Side-chain substitutions in a minibinder against thiamine-phosphate synthase

A surface that mixes hydrophobic and charged side chains sets a binder two tasks: covering the nonpolar groups, and leaving each nearby charge with either water or a suitable partner. The largely helical site considered here, on thiamine-phosphate synthase from Eubacteriales, posed this problem for a minibinder of 71 residues.

Target sequence: MKTARERFALYAVTDRVRARSSGELLAQVAAAIRGGAGIVQLREKELPFGEFLREAEEFVALCRSLGALSIINDNVEIARLTGADGVHVGQEDMAAARARELLGPGRLIGVSAHTVEEARAAYEMGADYLGTGAAFVTGTKADAKPIERGTIRAITSAVPIPVVAIGGITAANLPELRSLGLAGAAVASAIFASDDPEAAARALLPICQSL

Starting binder sequence: SDPFAGLSEEDVEAFRDFYRAASATGDPAEQRRLGRELVEEILRINKEAGVADEEAERRAERLLRIYLLLL

This is the structural model for those sequences.
Amino acid sequence: MKTARERFALYAVTDRVRARSSGELLAQVAAAIRGGAGIVQLREKELPFGEFLREAEEFVALCRSLGALSIINDNVEIARLTGADGVHVGQEDMAAARARELLGPGRLIGVSAHTVEEARAAYEMGADYLGTGAAFVTGTKADAKPIERGTIRAITSAVPIPVVAIGGITAANLPELRSLGLAGAAVASAIFASDDPEAAARALLPICQSL
Amino acid sequence: SDPFAGLSEEDVEAFRDFYRAASATGDPAEQRRLGRELVEEILRINKEAGVADEEAERRAERLLRIYLLLL
Repeated sequence: MKTARERFALYAVTDRVRARSSGELLAQVAAAIRGGAGIVQLREKELPFGEFLREAEEFVALCRSLGALSIINDNVEIARLTGADGVHVGQEDMAAARARELLGPGRLIGVSAHTVEEARAAYEMGADYLGTGAAFVTGTKADAKPIERGTIRAITSAVPIPVVAIGGITAANLPELRSLGLAGAAVASAIFASDDPEAAARALLPICQSL
Repeated sequence: SDPFAGLSEEDVEAFRDFYRAASATGDPAEQRRLGRELVEEILRINKEAGVADEEAERRAERLLRIYLLLL
């Protein structure tokens, strides 16, 4: 295993709900790491490519300086160019294969997988960890529904790599995910929408460690 | 199929200059630095040519992908 399972306990995912600049977002990242996040994913939906590249360079350097692993969402070119510790990709055709080709054998590839079939396929393609969800209701769409607990347990039983739950996770609901075989939880707004991301992460960490 | 289809002569010339320099060095850190400079140059070329910002970004990302795959 390329990294210790314990690093996956609290996995922070950035969310620009409060931050108005890269500087503000990266301050929140530093706070999340101080609060106990072992891995942070940089996720940007709206930035122009050049601006995202510059932010990612600072993000990778920051994570390294504070001892957390850096993951870039989707953009394998940015992950390679910045020297990030890995990338997280979805179920798009060939996404994991392209990521491995560009990053080589030593970098982390995380894959979103929501069924046992997807989890096994991702593992066979060389994924180092999985994200699965949504664990809880997260949006306003009437027909969105969370992944069943039994499906989470089936996924964690089907593969030997770490699996983290994602989607709608808060300190209040996280204990419901105990004993499903999860390595941890990926948390976005509970940290990044908080007035105090460090305290939010610190409150989540012991619950993540007990999953 | 042409990996450079639809790109301007200036885009392709810049790509080839940076790729040639990157191929000449064996230093991965230098190759990453040159890749960052390639992105900046493509964005600059397209901005001066009046290309819409979104298209310029797509061209820069596409050329970086090719650069990284060939190295």

All structures and effects on binding were computed predictions, with nothing measured. Each mutant carried one substitution and was compared with the current lead, the highest-ranking design up to that point, which at first was the starting binder.

1. Proline in place of Leu68, in the binder's third helix, reduced predicted binding. Neither the starting design nor this mutant could be placed reliably on the target, so no contact explained the result. Proline lacks the backbone NH needed for helical hydrogen bonding and may have disturbed the end of the helix.

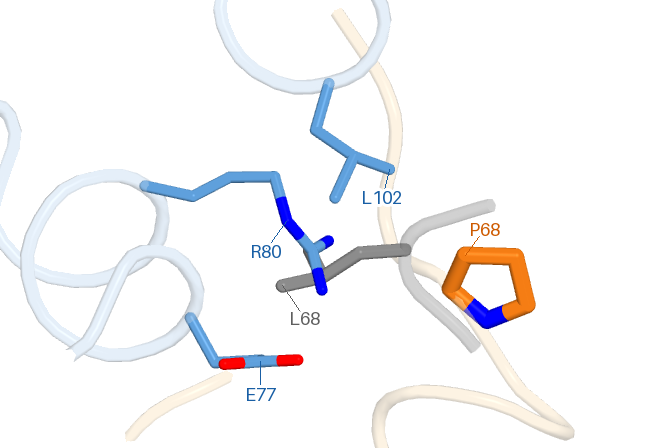
Proline in place of binder Leu68, with the old side chain in gray, the new one in orange, and target Glu77, Arg80 and Leu102 in blue. Throughout, dashed lines are the polar contacts of just the one model drawn; a bond that most other predictions lack is treated as absent in the text.

2. Alanine in place of Glu61, also in the binder's third helix, left predicted binding essentially unchanged. The binder's position remained uncertain, and trading an acidic side chain for a methyl group brought no evident benefit. The starting design stayed the current lead.

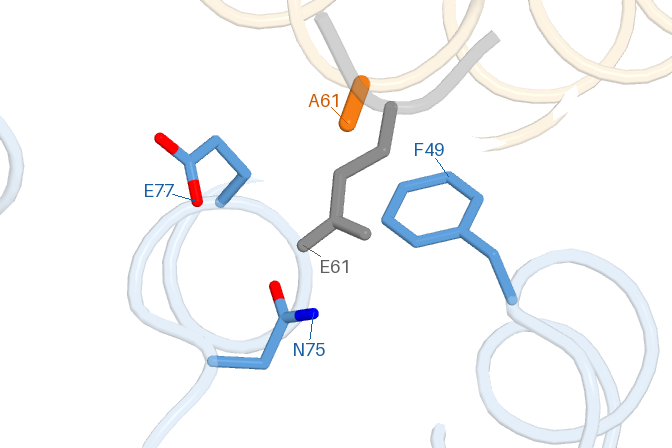
Alanine in place of binder Glu61, with target Phe49, Asn75 and Glu77.

3. With leucine in place of Glu57, earlier in the same binder helix, the mutant ranked lower. There was no dependable binding geometry to inspect. Since leucine suits helices well, the cost may have come from losing the carboxylate.

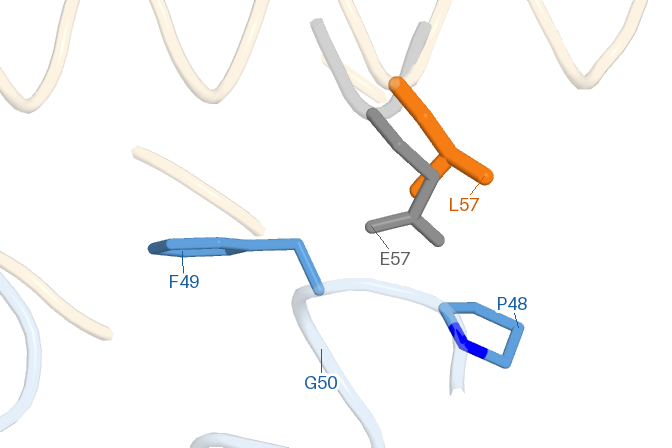
Leucine in place of binder Glu57, with target Pro48, Phe49 and Gly50.

4. Valine in place of the binder's Glu57 was inferior by the score. Contacts again could not be assigned, but two differently shaped hydrophobic residues had now fallen short, suggesting that this position needed something a hydrocarbon could not supply.

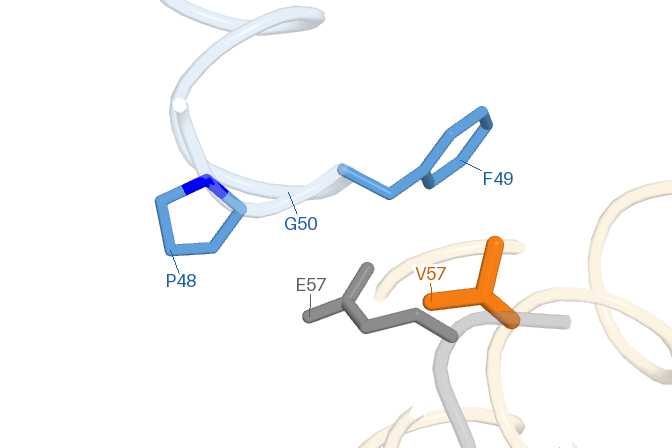
Valine in place of binder Glu57, with target Pro48, Phe49 and Gly50.

5. Asparagine in place of Arg65, in the binder's third helix, gave weaker predicted binding. The substitution removed a positive charge, shortened the side chain and introduced a poorer helix former. Without a settled model of the complex, these possible causes could not be separated.

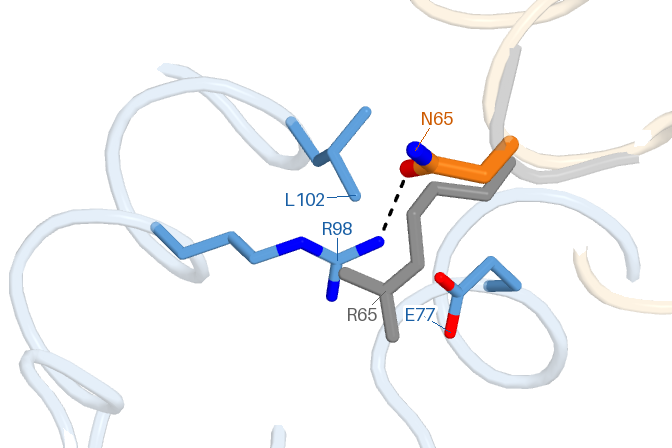
Asparagine in place of binder Arg65, with target Glu77, Arg98 and Leu102.

6. Tyrosine in place of Val39, in the binder's second helix, ranked lower. A large aromatic ring may have been hard to accommodate where a compact side chain had been, although the docking was too uncertain to show this.

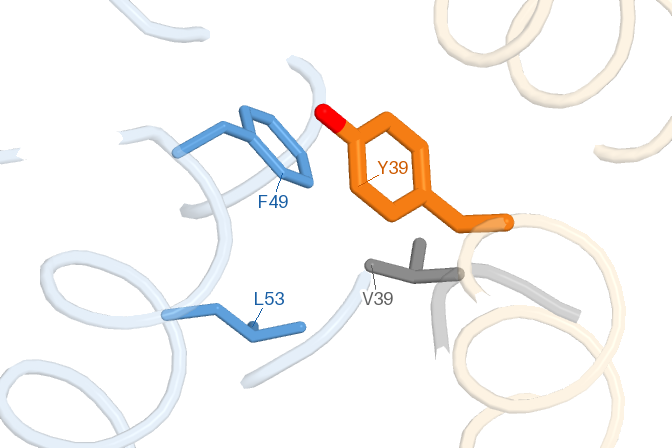
Tyrosine in place of binder Val39, with target Phe49 and Leu53.

7. With lysine in place of Arg36, in the binder's second helix, predicted binding was about the same. This conservative exchange preserved a positive charge on a long, flexible chain. The binder still had no well-defined placement, and arginine was retained.

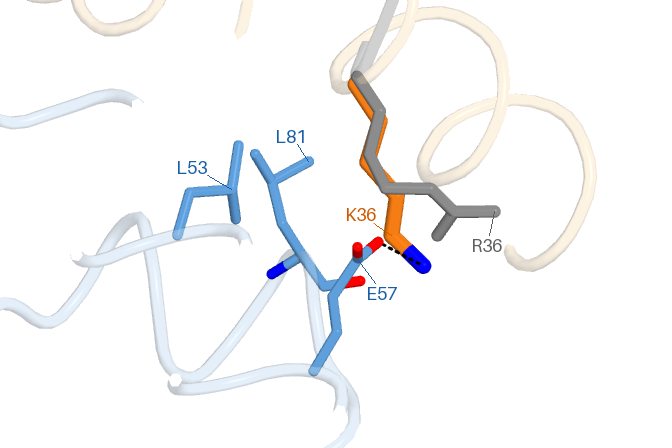
Lysine in place of binder Arg36, with target Leu53, Glu57 and Leu81.

8. Glycine in place of the binder's Glu61 reduced predicted binding. No trustworthy contacts were available, but alanine had been tolerated here, so loss of charge alone was an unlikely cause. Glycine's backbone flexibility more plausibly destabilized the helix.

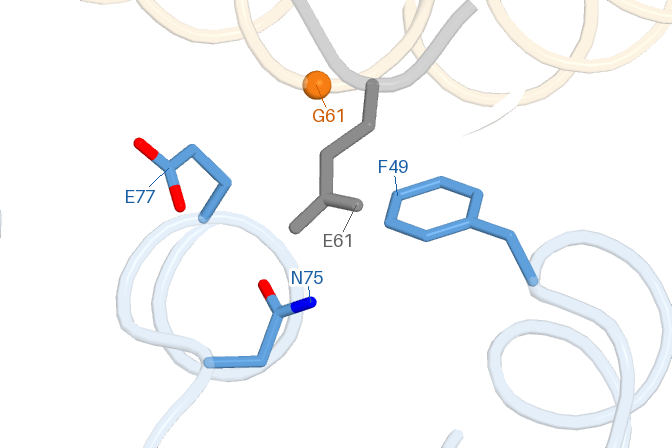
Glycine in place of binder Glu61, with target Phe49, Asn75 and Glu77.

9. Tyrosine in place of the binder's Leu68 ranked below the current lead. The arrangement of the two chains stayed unresolved and offered no explanation. As both proline and tyrosine were inferior, the position may have preferred a medium-sized aliphatic residue that favors helices.

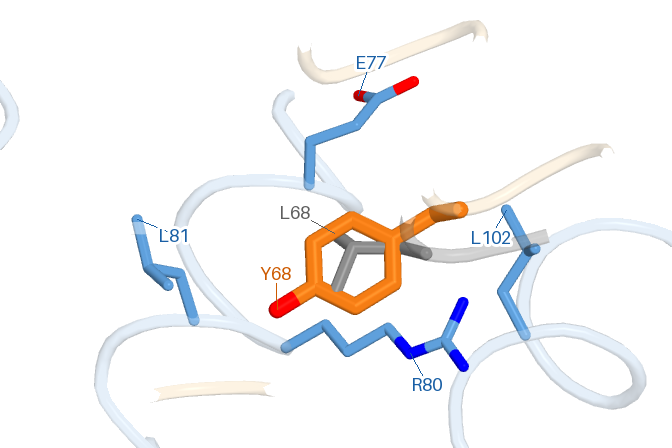
Tyrosine in place of binder Leu68, with target Glu77, Arg80, Leu81 and Leu102.

10. Alanine in place of Arg32, in the binder's second helix, improved predicted binding. For the first time the binder was placed with confidence, and its Ala32 rested against target Leu81. A methyl group probably suited that hydrophobic spot better than a long cation, particularly with target Arg80 nearby. This mutant became the current lead.

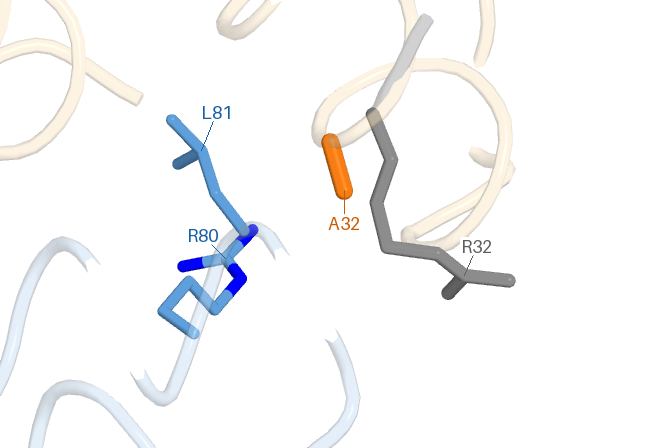
Alanine in place of binder Arg32, with target Arg80 and Leu81.

11. Threonine in place of the binder's Glu57 made predicted binding much weaker. In the current lead, this glutamate lay against target Pro48 and hydrogen-bonded to the backbone of target Phe49 and Gly50, whereas the mutant had no reliable placement. Those two residues begin a helix, where exposed NH groups welcome a carboxylate. Threonine, short and neutral, was probably unable to cap the helix in the same way.

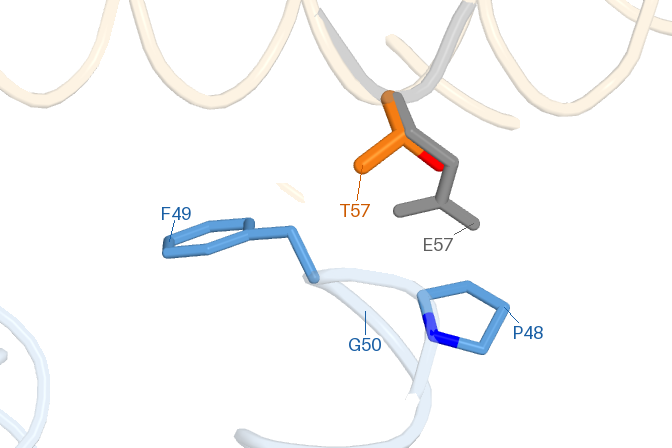
Threonine in place of binder Glu57, overlaid on the earlier design's pose, with target Pro48, Phe49 and Gly50.

12. Lysine in place of the binder's Glu57 ranked far lower. The defined binding geometry, including the glutamate's hydrogen bonds to the target backbone, was again lost. Lysine has ample reach, but its ammonium group cannot accept hydrogen bonds. Together with leucine, valine and threonine, it pointed to a need for a suitably placed acceptor, ideally a negatively charged one.

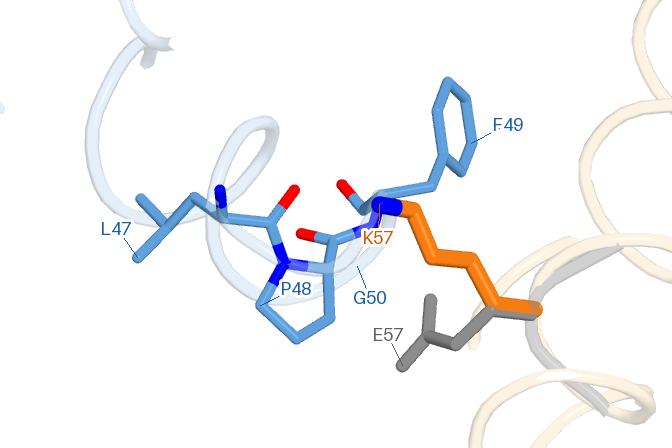
Lysine in place of binder Glu57, overlaid on the earlier design's pose, with target Leu47, Pro48, Phe49 and Gly50.

13. With alanine in place of Leu64, in the binder's third helix, the modelled interface improved greatly. Leucine had touched target Phe49 and Leu81, while alanine touched only Phe49. Elsewhere, the backbone of binder Pro28 gained a hydrogen bond to target Arg80. The smaller side chain may have let the helices seat more closely, repaying the loss of a local contact. The mutant, carrying Ala32 and Ala64, became the current lead.

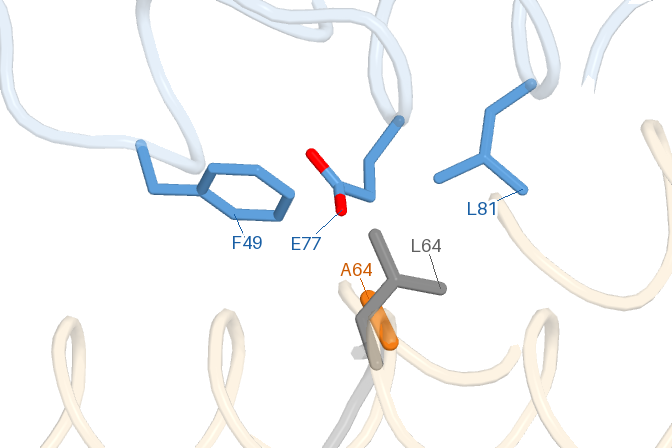
Alanine in place of binder Leu64, with target Phe49, Glu77 and Leu81.

14. Lysine in place of the binder's Ala32 sharply reduced predicted binding. Like alanine, lysine lay against target Leu81, but it brought a positive charge close to target Arg107. The hydrogen bond between binder Pro28 and target Arg80 disappeared, and binder Glu61 came near the similarly charged target Glu77. Repulsion and bulk probably shifted the binder, an interpretation that also fitted the poorer ranking of the original arginine here.

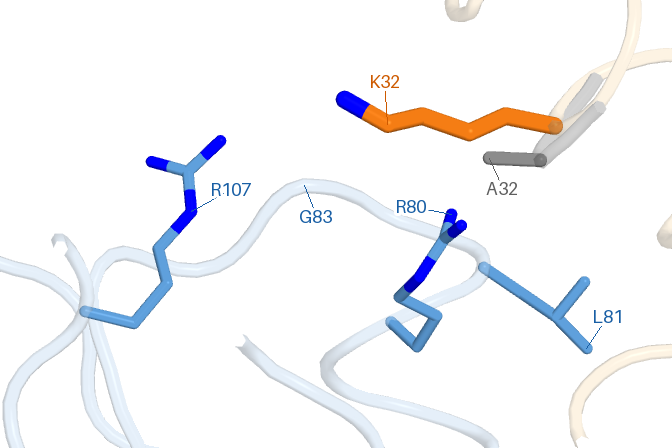
Lysine in place of binder Ala32, with target Arg80, Leu81, Gly83 and Arg107.

15. Tyrosine in place of Glu40, in the binder's second helix, gave stronger predicted binding. The glutamate had formed a salt bridge with target Arg54. Tyrosine instead leaned against target Leu53 and Arg54 and hydrogen-bonded to the target's Glu57. A ring that covered nonpolar surface while offering a polar tip was apparently worth more than the ion pair, which would have had to compete with water. Tyr40 joined the two alanines in the current lead.

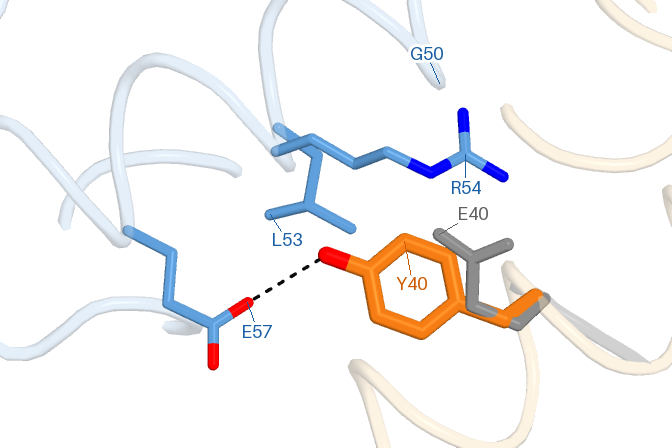
Tyrosine in place of binder Glu40, with target Gly50, Leu53, Arg54 and Glu57.

16. Glutamine in place of the binder's Tyr40 was inferior by the score. It made a hydrogen bond to target Arg54, but gave up the ring's packing against target Leu53 and Arg54 and the bond to target Glu57. Glutamate and glutamine had each found a polar partner yet ranked below tyrosine, suggesting that a polar link alone was not enough.

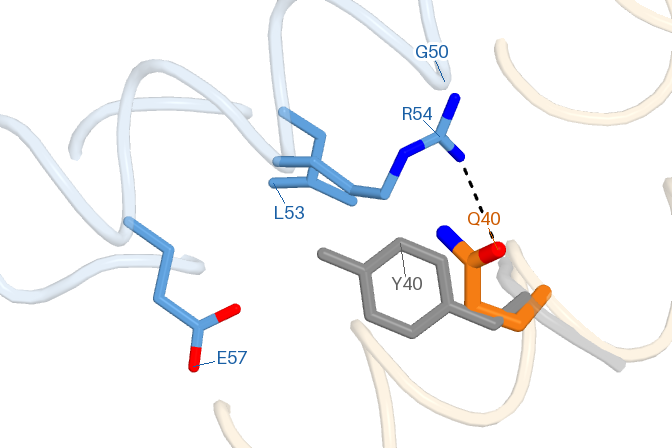
Glutamine in place of binder Tyr40, with target Gly50, Leu53, Arg54 and Glu57.

17. With tyrosine in place of the binder's Val39, this time alongside Ala32, Tyr40 and Ala64, the modelled interface deteriorated severely. Tyrosine kept valine's contacts with target Phe49 and Leu53 and also reached target Gly50. However, binder Glu57 no longer touched target Pro48, and binder Ala64 parted from target Phe49. The ring probably wedged the third helix away from the target, and excess bulk would also fit its lower ranking in the starting design.

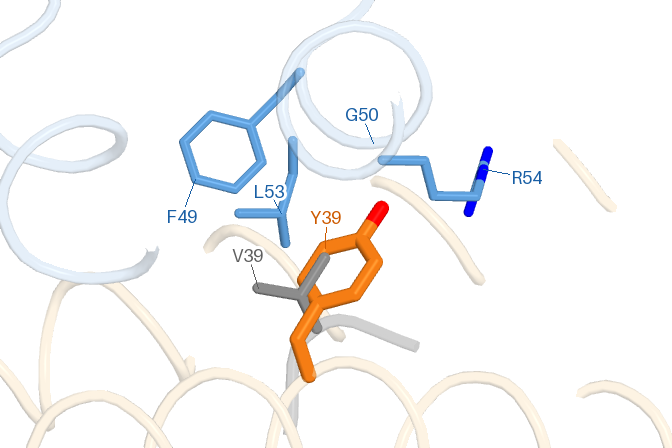
Tyrosine in place of binder Val39, with target Phe49, Gly50, Leu53 and Arg54.

The best design overall was mutant 15, with alanine in place of Arg32, tyrosine in place of Glu40 and alanine in place of Leu64. It ranked far higher than the starting binder, and its interface was predicted with confidence.

Final binder sequence: SDPFAGLSEEDVEAFRDFYRAASATGDPAEQARLGRELVYEILRINKEAGVADEEAERRAERLARIYLLLL

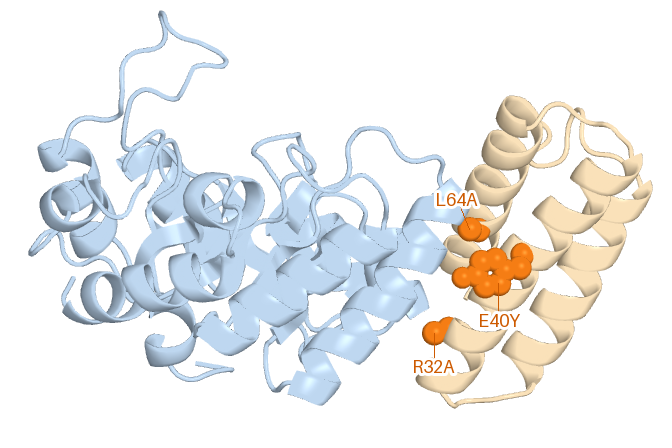
The whole final complex, with the target in pale blue, the binder in pale orange and the side chains that differ from the start as orange spheres.

For this target, the predictions favored two binder helices fitted closely over the hydrophobic patch formed by target Phe49, Leu53 and Leu81. Compact nonpolar side chains served best there, namely binder Ala32, Val39 and Ala64. Binder Leu68 extended the packing to target Glu77, Arg80 and Leu81. Binder position 40 favored tyrosine, which combined a ring with a hydrogen-bonding tip, and binder position 57 favored glutamate, which capped the target helix beginning at Phe49.

Polar contacts completed the modelled interface. Binder Arg36 lay across target Leu53 and Leu81, formed a salt bridge with target Glu57 and hydrogen-bonded to the Leu81 backbone. Binder Arg65 paired with target Glu77 despite the nearby positive charge of target Arg98, while binder Gln31 and the backbone of binder Pro28 engaged target Arg80. The individual value of these contacts was less certain, since the two binder arginines were varied only before a reliable pose emerged and the other two positions were never varied.

The predictions disfavored a long cation at binder position 32, added bulk at 39 or 64, loss of the carboxylate at 57, tyrosine at 68, and poor helix formers in the third helix. They favored side chains that let both helices settle on the target together, even when a larger residue touched more of the target by itself.